The binding site on this type II toxin-antitoxin system RelE/ParE family toxin posed a mixed chemical problem. Its helices and strands placed aromatic and aliphatic side chains beside both lysines and acidic residues, so an antibody Fv had to cover nonpolar surface while accommodating charges of either sign. All structures and binding effects were computed rather than measured.

Target sequence: MAPPFVLAFSVEAQQTLVDLKRPQHGKKKKKVDKALKLLQDAGPGYPGLNSHKLNGLTGPGGADLWDSYVENNTPSAWRIYWVYGDNDYIFVVEIGPHK

Starting Fv, the first parent sequence: VH: QVQLVQSGAEVKKPGSSVKVSCKASGGSSRAYAISWVRQAPGQGLEYLGDIELFVGFAIYNQKFKGRVTITADKSTSTAYMELSSLRSEDTAVYYCARGLGYIIGGGERLYWGQGTMVTVSS VL: DVVMTQSPLSLPVTLGQPASISCRSSQSLYPDYGDTFLYWFQQRPGQSPRRLIYKVSNRDSGVPDRFSGSGSGTDFTLKISRVEAEDVGVYYCMQSDLLPATFGQGTKLEIK

This is the structural model for those sequences.
């Protein structure tokens, strides 16, 4: 599995991307867009994404759930939650505040 | 390699409901949504909603909220669209599709079901 | 909802001549990390729609290079450099950049 990856989005993640287009979310949109582009073009191994598997958690199809950073060092910092799919796909399950 | 096979044509009375199925087969993967679109005779395409097959979350066109329900059965790779309180203007061909909407990567091939004619007449 | 307005609605073309179809959105279609989700579909008589162009300008697999797409913001165009008899049908633009996904009204291409 090597970049570039093809990103696919859950229905919930798609709604978040649409909501981020509202003007009051401009800063967050820029951070999310940058993180998604890095995930696609450089892959999960890019240092700034700080990607790691979430032990004991699975996503769609029982695949291992991962997260990657959108933001660092902020309260409720946002993450991208995703799983590896078939071929060079990454399925983005959710984008939002760290839990 | 991917196929979408829809259930057969239906003739319905006004006020009743219809449920159309869409079974996906072939080299399936984990990360896809099924979209529902309809086309009234001699008219253009109209989006109804999406469902993601693995998670089961649905998004609806608000025009149809309250009348349309989109569900999925992951074990059979089948999506369903149910439209209630049918009216004569709901007469249309109903399509399911994969690769429509918010799919990232752009190289994913678009697949359509064969269409299901729903006729609403008194 | 985003309204997609196509022009013209009827497009008679002489074989071998170019054709151009405009699609205008009621709201600017903002990119998601560099992509605008604007699509063009062809529906031949009696068939399901077929995607021609995805993300404004990318041809789908098997689509002849005489088809091209362009545009940004609110203004998008599908061009056919040399119309062939097999191009008869209805062409739709669609956006899925803003929910819900919406289609243009269609442009009927005919050979005159």
């Amino acid at each position: 599995m090597a970049p570039p990856f093809v990103l696919a989005f859950s229905v919930e993640a798609q709604q978040t991307l649409v909501d981020l287009k509202r003007p009051q979310h401009g800063k967050k949109k820029k951070k999310v867009d940058k993180a998604l582009k890095l995930l696609q073009d450089a892959g999960p191994g890019y240092p700034g994404l700080n990607s790691h598997k979430l032990n004991g958690l699975t996503g769609p199809g029982g695949a291992d759930l991962w997260d990657s950073y959108v933001e660092n060092n902020t309260p409720s910092a946002w993450r991208i939650y995703w799983v590896y799919g078939d071929n060079d796909y990454i399925f983005v399950v959710e984008i939002g505040p760290h839990k | 390699q991917v196929q979408l096979v829809q259930s057969g044509a239906e003739v319905k009375k006004p006020g009743s409901s219809v449920k159309v199925s869409c079974k996906a087969s072939g080299g399936s993967s984990r990360a896809y949504a099924i979209s529902w679109v309809r086309q009234a005779p001699g008219q253009g395409l109209e989006y109804l909603g999406d469902i993601e097959l693995f998670v089961g979350f649905a998004i609806y066109n608000q025009k149809f909220k309250g009348r349309v329900t989109i569900t999925a059965d992951k074990s059979t790779s089948t999506a369903y669209m149910e439209l209630s309180s049918l009216r004569s203007e709901d007469t249309a061909v109903y399509y399911c599709a994969r690769g429509l909407g918010y799919i990232i990567g752009g190289g994913e091939r678009l697949y359509w079901g064969q269409g299901t004619m729903v006729t609403v007449s008194s | 909802d985003v309204v997609m307005t196509q022009s013209p609605l009827s497009l008679p073309v002489t074989l071998g001549q170019p054709a151009s179809i405009s699609c205008r959105s009621s709201q600017s279609l903002y990119p998601d990390y560099g992509d605008t989700f604007l699509y063009w579909f062809q529906q031949r008589p009696g068939q399901s729609p077929r995607r021609l162009i995805y993300k404004v300008s990318n041809r789908d697999s098997g689509v002849p290079d005489r088809f091209s797409g362009s545009g940004s913001g609110t203004d998008f165009t599908l061009k056919i450099s040399r119309v062939e008899a097999e191009d008869v049908g209805v062409y739709y633009c669609m956006q899925s950049d803003l929910l819900p996904a919406t289609f243009g009204q269609g442009t009927k291409l005919e050979i005159k």

Numbering is sequential along each chain. Binder residues are marked VH or VL, and unmarked residues belong to the target.

## Candidate 1

VH Gly105→Pro was paired with VL Asp97→Asn. The glycine had no stable target contact, whereas the aspartate formed a salt bridge and a backbone hydrogen bond with Lys21. In silico, affinity declined relative to the parent sequence. No reliable pose emerged, so the lost charge and a stiffened CDR-H3 both remained possible causes.

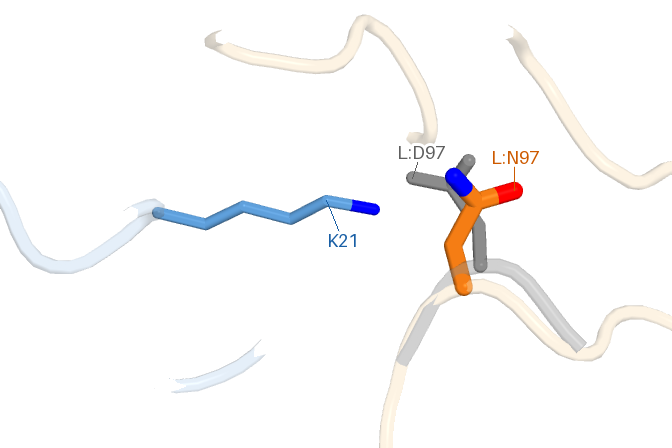
VL Asp97→Asn near Lys21, overlaid on the parent pose, with the old side chain gray, the new one orange and the target blue. These views use one predicted model apiece and draw its polar contacts as dashes; a bond that most other predictions lack is treated as absent in the text.

## Candidate 2

VH Ser29→His and VH Arg30→Met altered CDR-H1, where the serine made no lasting contact and the arginine grazed Tyr84 and Asp86. The pair left the predicted interaction essentially unchanged. Neither new residue engaged the target, suggesting that both positions were peripheral.

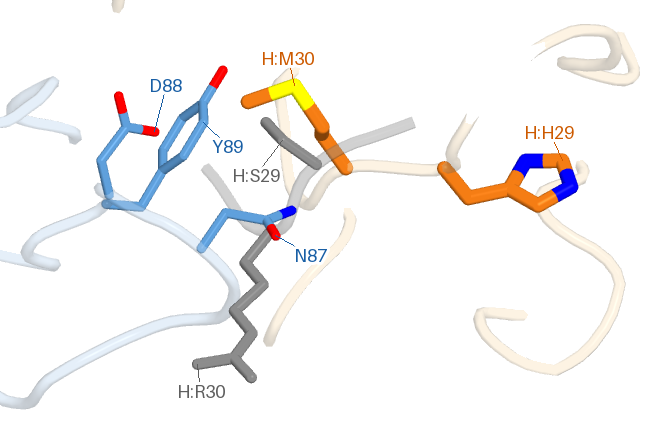
VH Ser29→His and VH Arg30→Met near Asn87, Asp88 and Tyr89, with the parent overlaid on the new pose.

## Candidate 3

In CDR-H2, VH Val55→Arg replaced a residue that brushed Pro60, and VH Phe57→Thr removed a ring resting on Val11. The Fv was predicted to bind better and became the parent sequence. The arginine lay against Glu12 in a salt bridge, while the threonine kept the Val11 contact. The new charge pair probably helped, although the mutations were not separated.

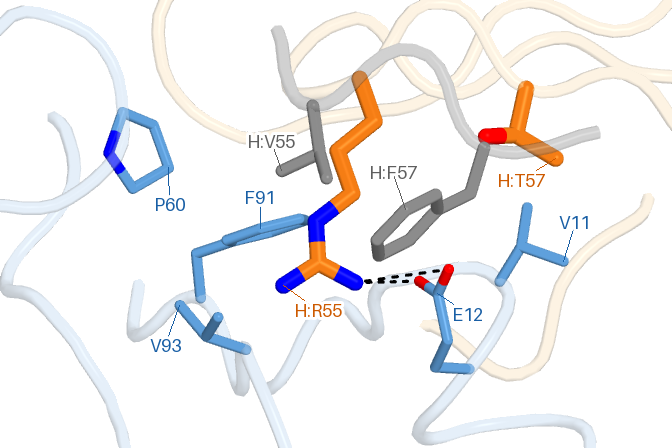
VH Val55→Arg and VH Phe57→Thr with Val11, Glu12 and Pro60.

## Candidate 4

VH Tyr32→Phe, at a residue in slight contact with Phe91, accompanied VL Asp97→Asn, at a salt-bridge partner of Lys21. Computed affinity fell below that of the parent sequence. The phenylalanine packed against Gly85, Tyr89 and Phe91, but the asparagine retained only the backbone hydrogen bond to Lys21. Because candidate 1 shared this VL mutation, the missing charge was the likelier cause.

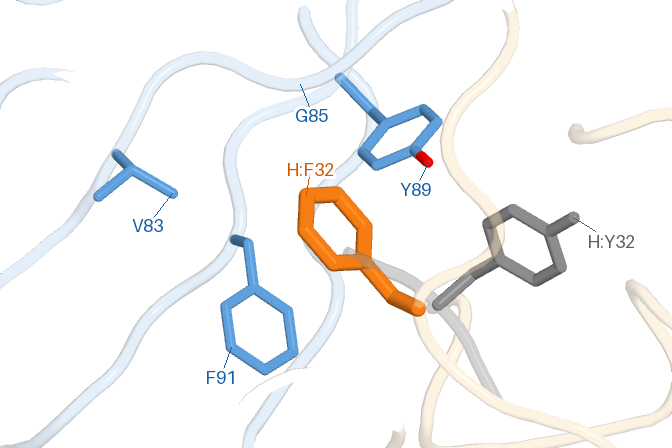
VH Tyr32→Phe with Gly85, Tyr89 and Phe91.

## Candidate 5

VH Tyr102→Phe was combined with VL Asp32→Trp. The tyrosine had rested on Gln14, and the aspartate had paired with Lys21 while lying near the like-charged Asp33. These mutations weakened the modelled interaction. The phenylalanine touched Phe9 and Gln14, and the tryptophan Leu17 and Lys21, but the salt bridge disappeared, as did the backbone hydrogen bond between VL Tyr33 and Asp33. Added packing apparently could not replace these polar interactions.

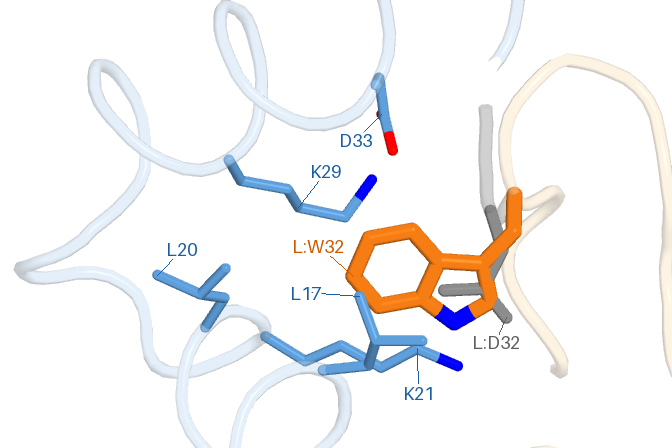
VL Asp32→Trp with Leu17, Lys21, Lys29 and Asp33.

## Candidate 6

VL Asp32→Gln alone neutralized the carboxylate beside Lys21 and Asp33. The Fv was predicted to bind worse. The glutamine lay against Leu17, and VL Leu99 reached Gln15, but the salt bridge was gone. Attraction to Lys21 therefore seemed to outweigh any repulsion from Asp33.

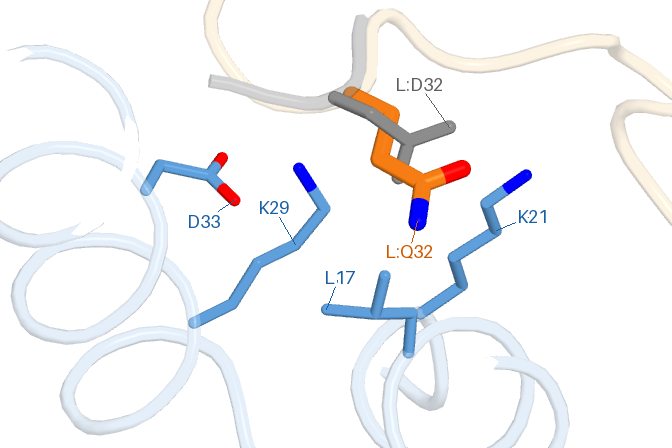
VL Asp32→Gln with Leu17, Lys21, Lys29 and Asp33.

## Candidate 7

VH Arg30→Lys was paired with VH Glu108→Gln. In this parent sequence, the arginine contacted Gly85 and formed a salt bridge with Asp86, while the glutamate packed and hydrogen-bonded with Tyr89. In silico, affinity was on par with the parent sequence. The lysine only skimmed Asp86, and the glutamine made a backbone hydrogen bond to Tyr89. The Asp86 salt bridge appeared dispensable, perhaps because water competes well at an interface's edge.

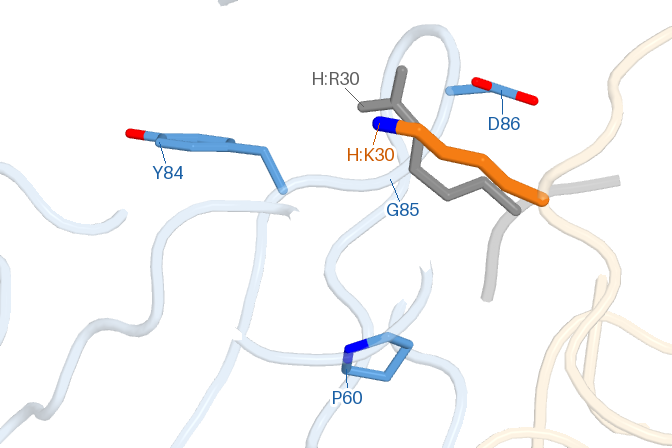
VH Arg30→Lys with Tyr84, Gly85 and Asp86.

## Candidate 8

VH Arg55→Pro removed the side chain paired with Glu12. The mutation weakened the predicted interaction. Proline made no persistent target contact, supporting a role for the arginine's salt bridge, although it may also have strained the loop.

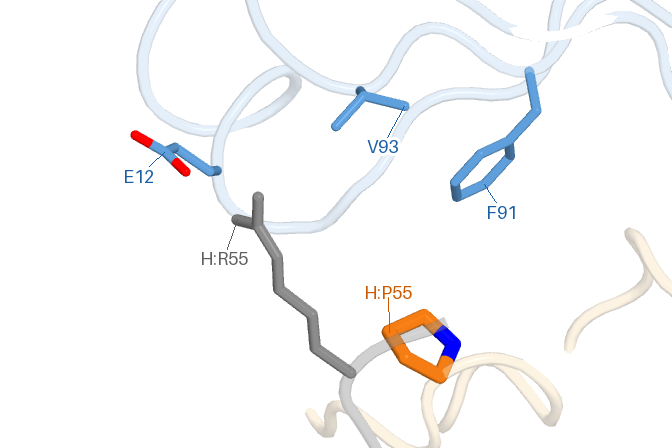
VH Arg55→Pro with Glu12, Phe91 and Val93.

## Candidate 9

VH Ser28→Tyr replaced a hydrogen-bond partner of Asp86. Modelled binding was about the same. The tyrosine found no stable partner, while VH Ile104 gained contact with Phe9 and VL Leu99 with Gln15. Either the hydrogen bond contributed little or these adjustments offset its loss.

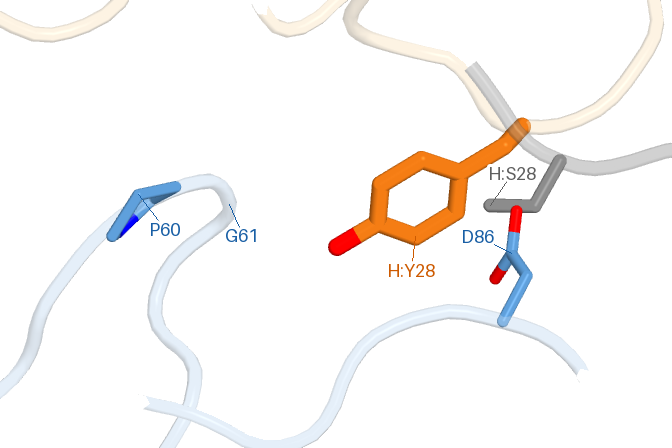
VH Ser28→Tyr with Pro60, Gly61 and Asp86.

## Candidate 10

VH Arg55→Pro and VL Asp32→Trp replaced salt-bridge partners of Glu12 and Lys21, respectively. Computed affinity declined sharply relative to the parent sequence. The complex could not be modelled with confidence, but the result was consistent with cumulative losses on both chains.

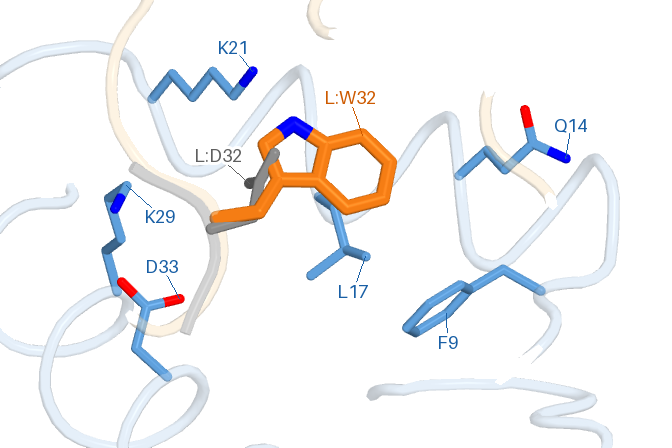
VL Asp32→Trp with Leu17, Lys21 and Lys29.

## Candidate 11

VL Asp32→Trp, at the partner of Lys21, was combined with VL Tyr33→Phe. The tyrosine had nestled among Leu7, Phe9, Asp33, Leu36, Lys37 and Gln40, with a backbone hydrogen bond to Asp33. The pair greatly weakened the predicted interaction, and no dependable pose was obtained. Losing the hydroxyl may have compounded the neighboring change in charge and bulk, but its effect was not isolated.

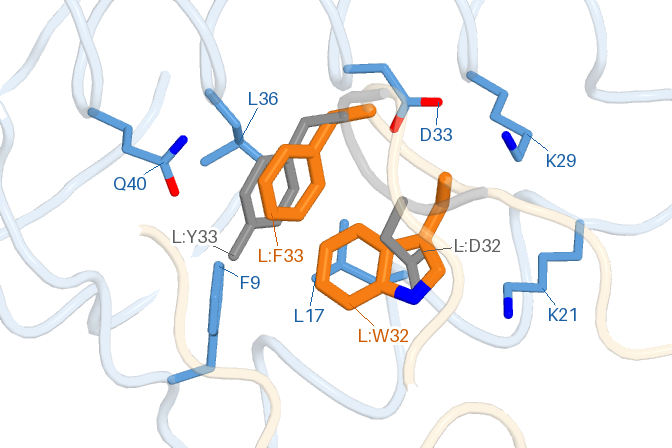
VL Asp32→Trp and VL Tyr33→Phe with Phe9, Lys21, Asp33 and Leu36.

## Candidate 12

VH Arg98→Met changed a residue that scarcely reached Tyr89, and VL Tyr33→Arg replaced the ring lodged between Phe9 and the helix bearing Leu36. The Fv was predicted to bind far worse. The methionine had no lasting contact, and the new arginine retained only Phe9 and Leu36. A flexible cation probably suited this partly nonpolar pocket poorly, although the VH mutation may also have contributed.

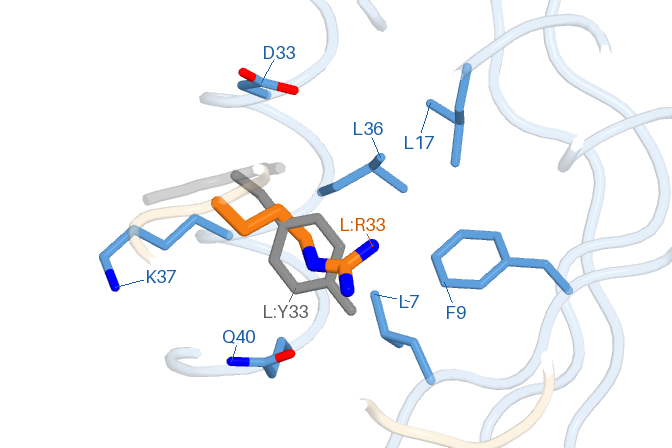
VL Tyr33→Arg with Leu7, Phe9, Leu36, Lys37 and Gln40.

## Candidate 13

VH Leu100→Tyr enlarged a CDR-H3 residue that lacked stable target contact. In silico, affinity improved, and this candidate became the parent sequence. The tyrosine settled against Gly85 and Tyr89, while VL Phe37 gained contacts with Phe9, Gln14 and Leu17. The ring probably reached strand surface that leucine could not, and may have seated the Fv more closely.

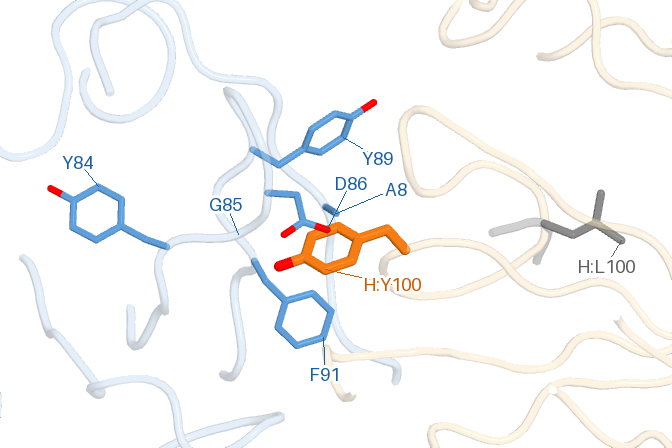
VH Leu100→Tyr near Gly85, Tyr89 and Phe91, with the parent overlaid on the new pose.

## Candidate 14

VH Arg55→Ala was paired with VL Phe37→Tyr. The arginine now formed salt bridges with Glu12 and Glu94 and hydrogen-bonded to the Val93 backbone, while the phenylalanine touched Phe9, Gln14 and Leu17. The mutations severely weakened the modelled interaction. The pose shifted, leaving the alanine against Pro60 and Phe91 and the tyrosine disengaged. Lost charge pairing, a hydroxyl on a largely nonpolar patch, or both could have been responsible.

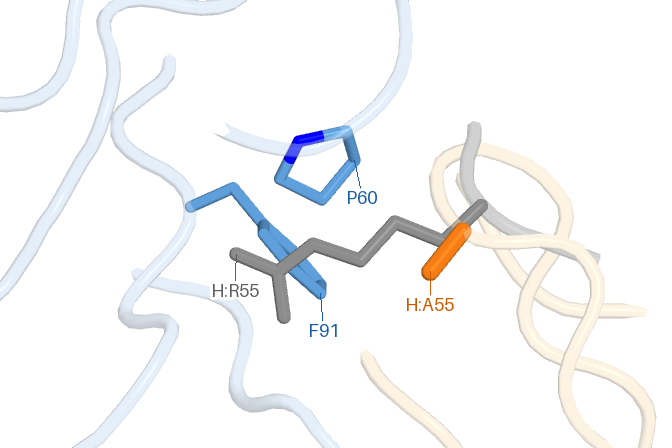
VH Arg55→Ala near Pro60 and Phe91, with the parent overlaid on the new pose.

## Candidate 15

VH Tyr102→Gln was combined with VL Tyr30→Glu. The VH tyrosine had contacted Gln14 and shared a backbone-to-backbone hydrogen bond with Phe9, while the VL tyrosine had leaned on Lys21. The Fv was predicted to bind better, and both mutations were kept. The glutamine preserved the backbone bond and packed against Phe9. The glutamate contacted both Lys21 and Lys29, making a backbone hydrogen bond to the former and taking over the salt bridge to the latter from VL Asp32. Better charge matching was a plausible reason, although neither mutation was tested alone.

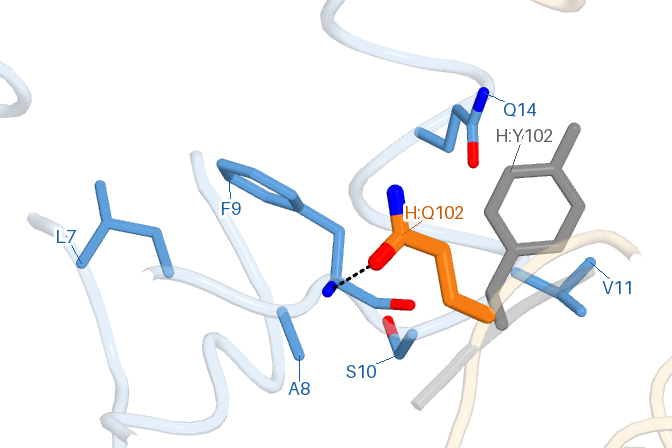
VH Tyr102→Gln with Phe9, Ser10 and Gln14.

## Overall result and interface preferences

Candidate 15 ranked highest and was predicted to bind far better than the starting Fv. It carried VH Val55→Arg, VH Phe57→Thr, VH Leu100→Tyr, VH Tyr102→Gln and VL Tyr30→Glu.

Final Fv: VH: QVQLVQSGAEVKKPGSSVKVSCKASGGSSRAYAISWVRQAPGQGLEYLGDIELFRGTAIYNQKFKGRVTITADKSTSTAYMELSSLRSEDTAVYYCARGYGQIIGGGERLYWGQGTMVTVSS VL: DVVMTQSPLSLPVTLGQPASISCRSSQSLEPDYGDTFLYWFQQRPGQSPRRLIYKVSNRDSGVPDRFSGSGSGTDFTLKISRVEAEDVGVYYCMQSDLLPATFGQGTKLEIK

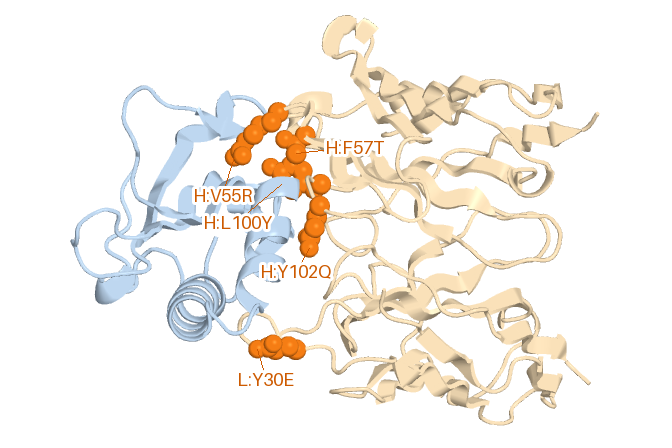
The final complex, with the target pale blue, the binder pale orange and side chains that differ from the start as orange spheres.

The predictions favored complementary charges around a well-packed center. This meant arginine at VH 55 facing Glu12 and Glu94, and carboxylates at VL 32, and probably VL 97 and VL 30, facing the Lys21 and Lys29 patch. Packing was best served by tyrosine at VH 100 over Gly85 and, on evidence from paired mutations, by tyrosine at VL 33 and phenylalanine at VL 37 around Phe9. VH 102 bonded through its backbone and did not appear to need a ring, while VH 28 to 30 and VH 108 tolerated the substitutions tried. The predictions disfavored trading the salt bridges to Glu12 or Lys21 for neutral side chains, even when packing increased, and suggested avoiding added charge or polarity at VL 33 and VL 37.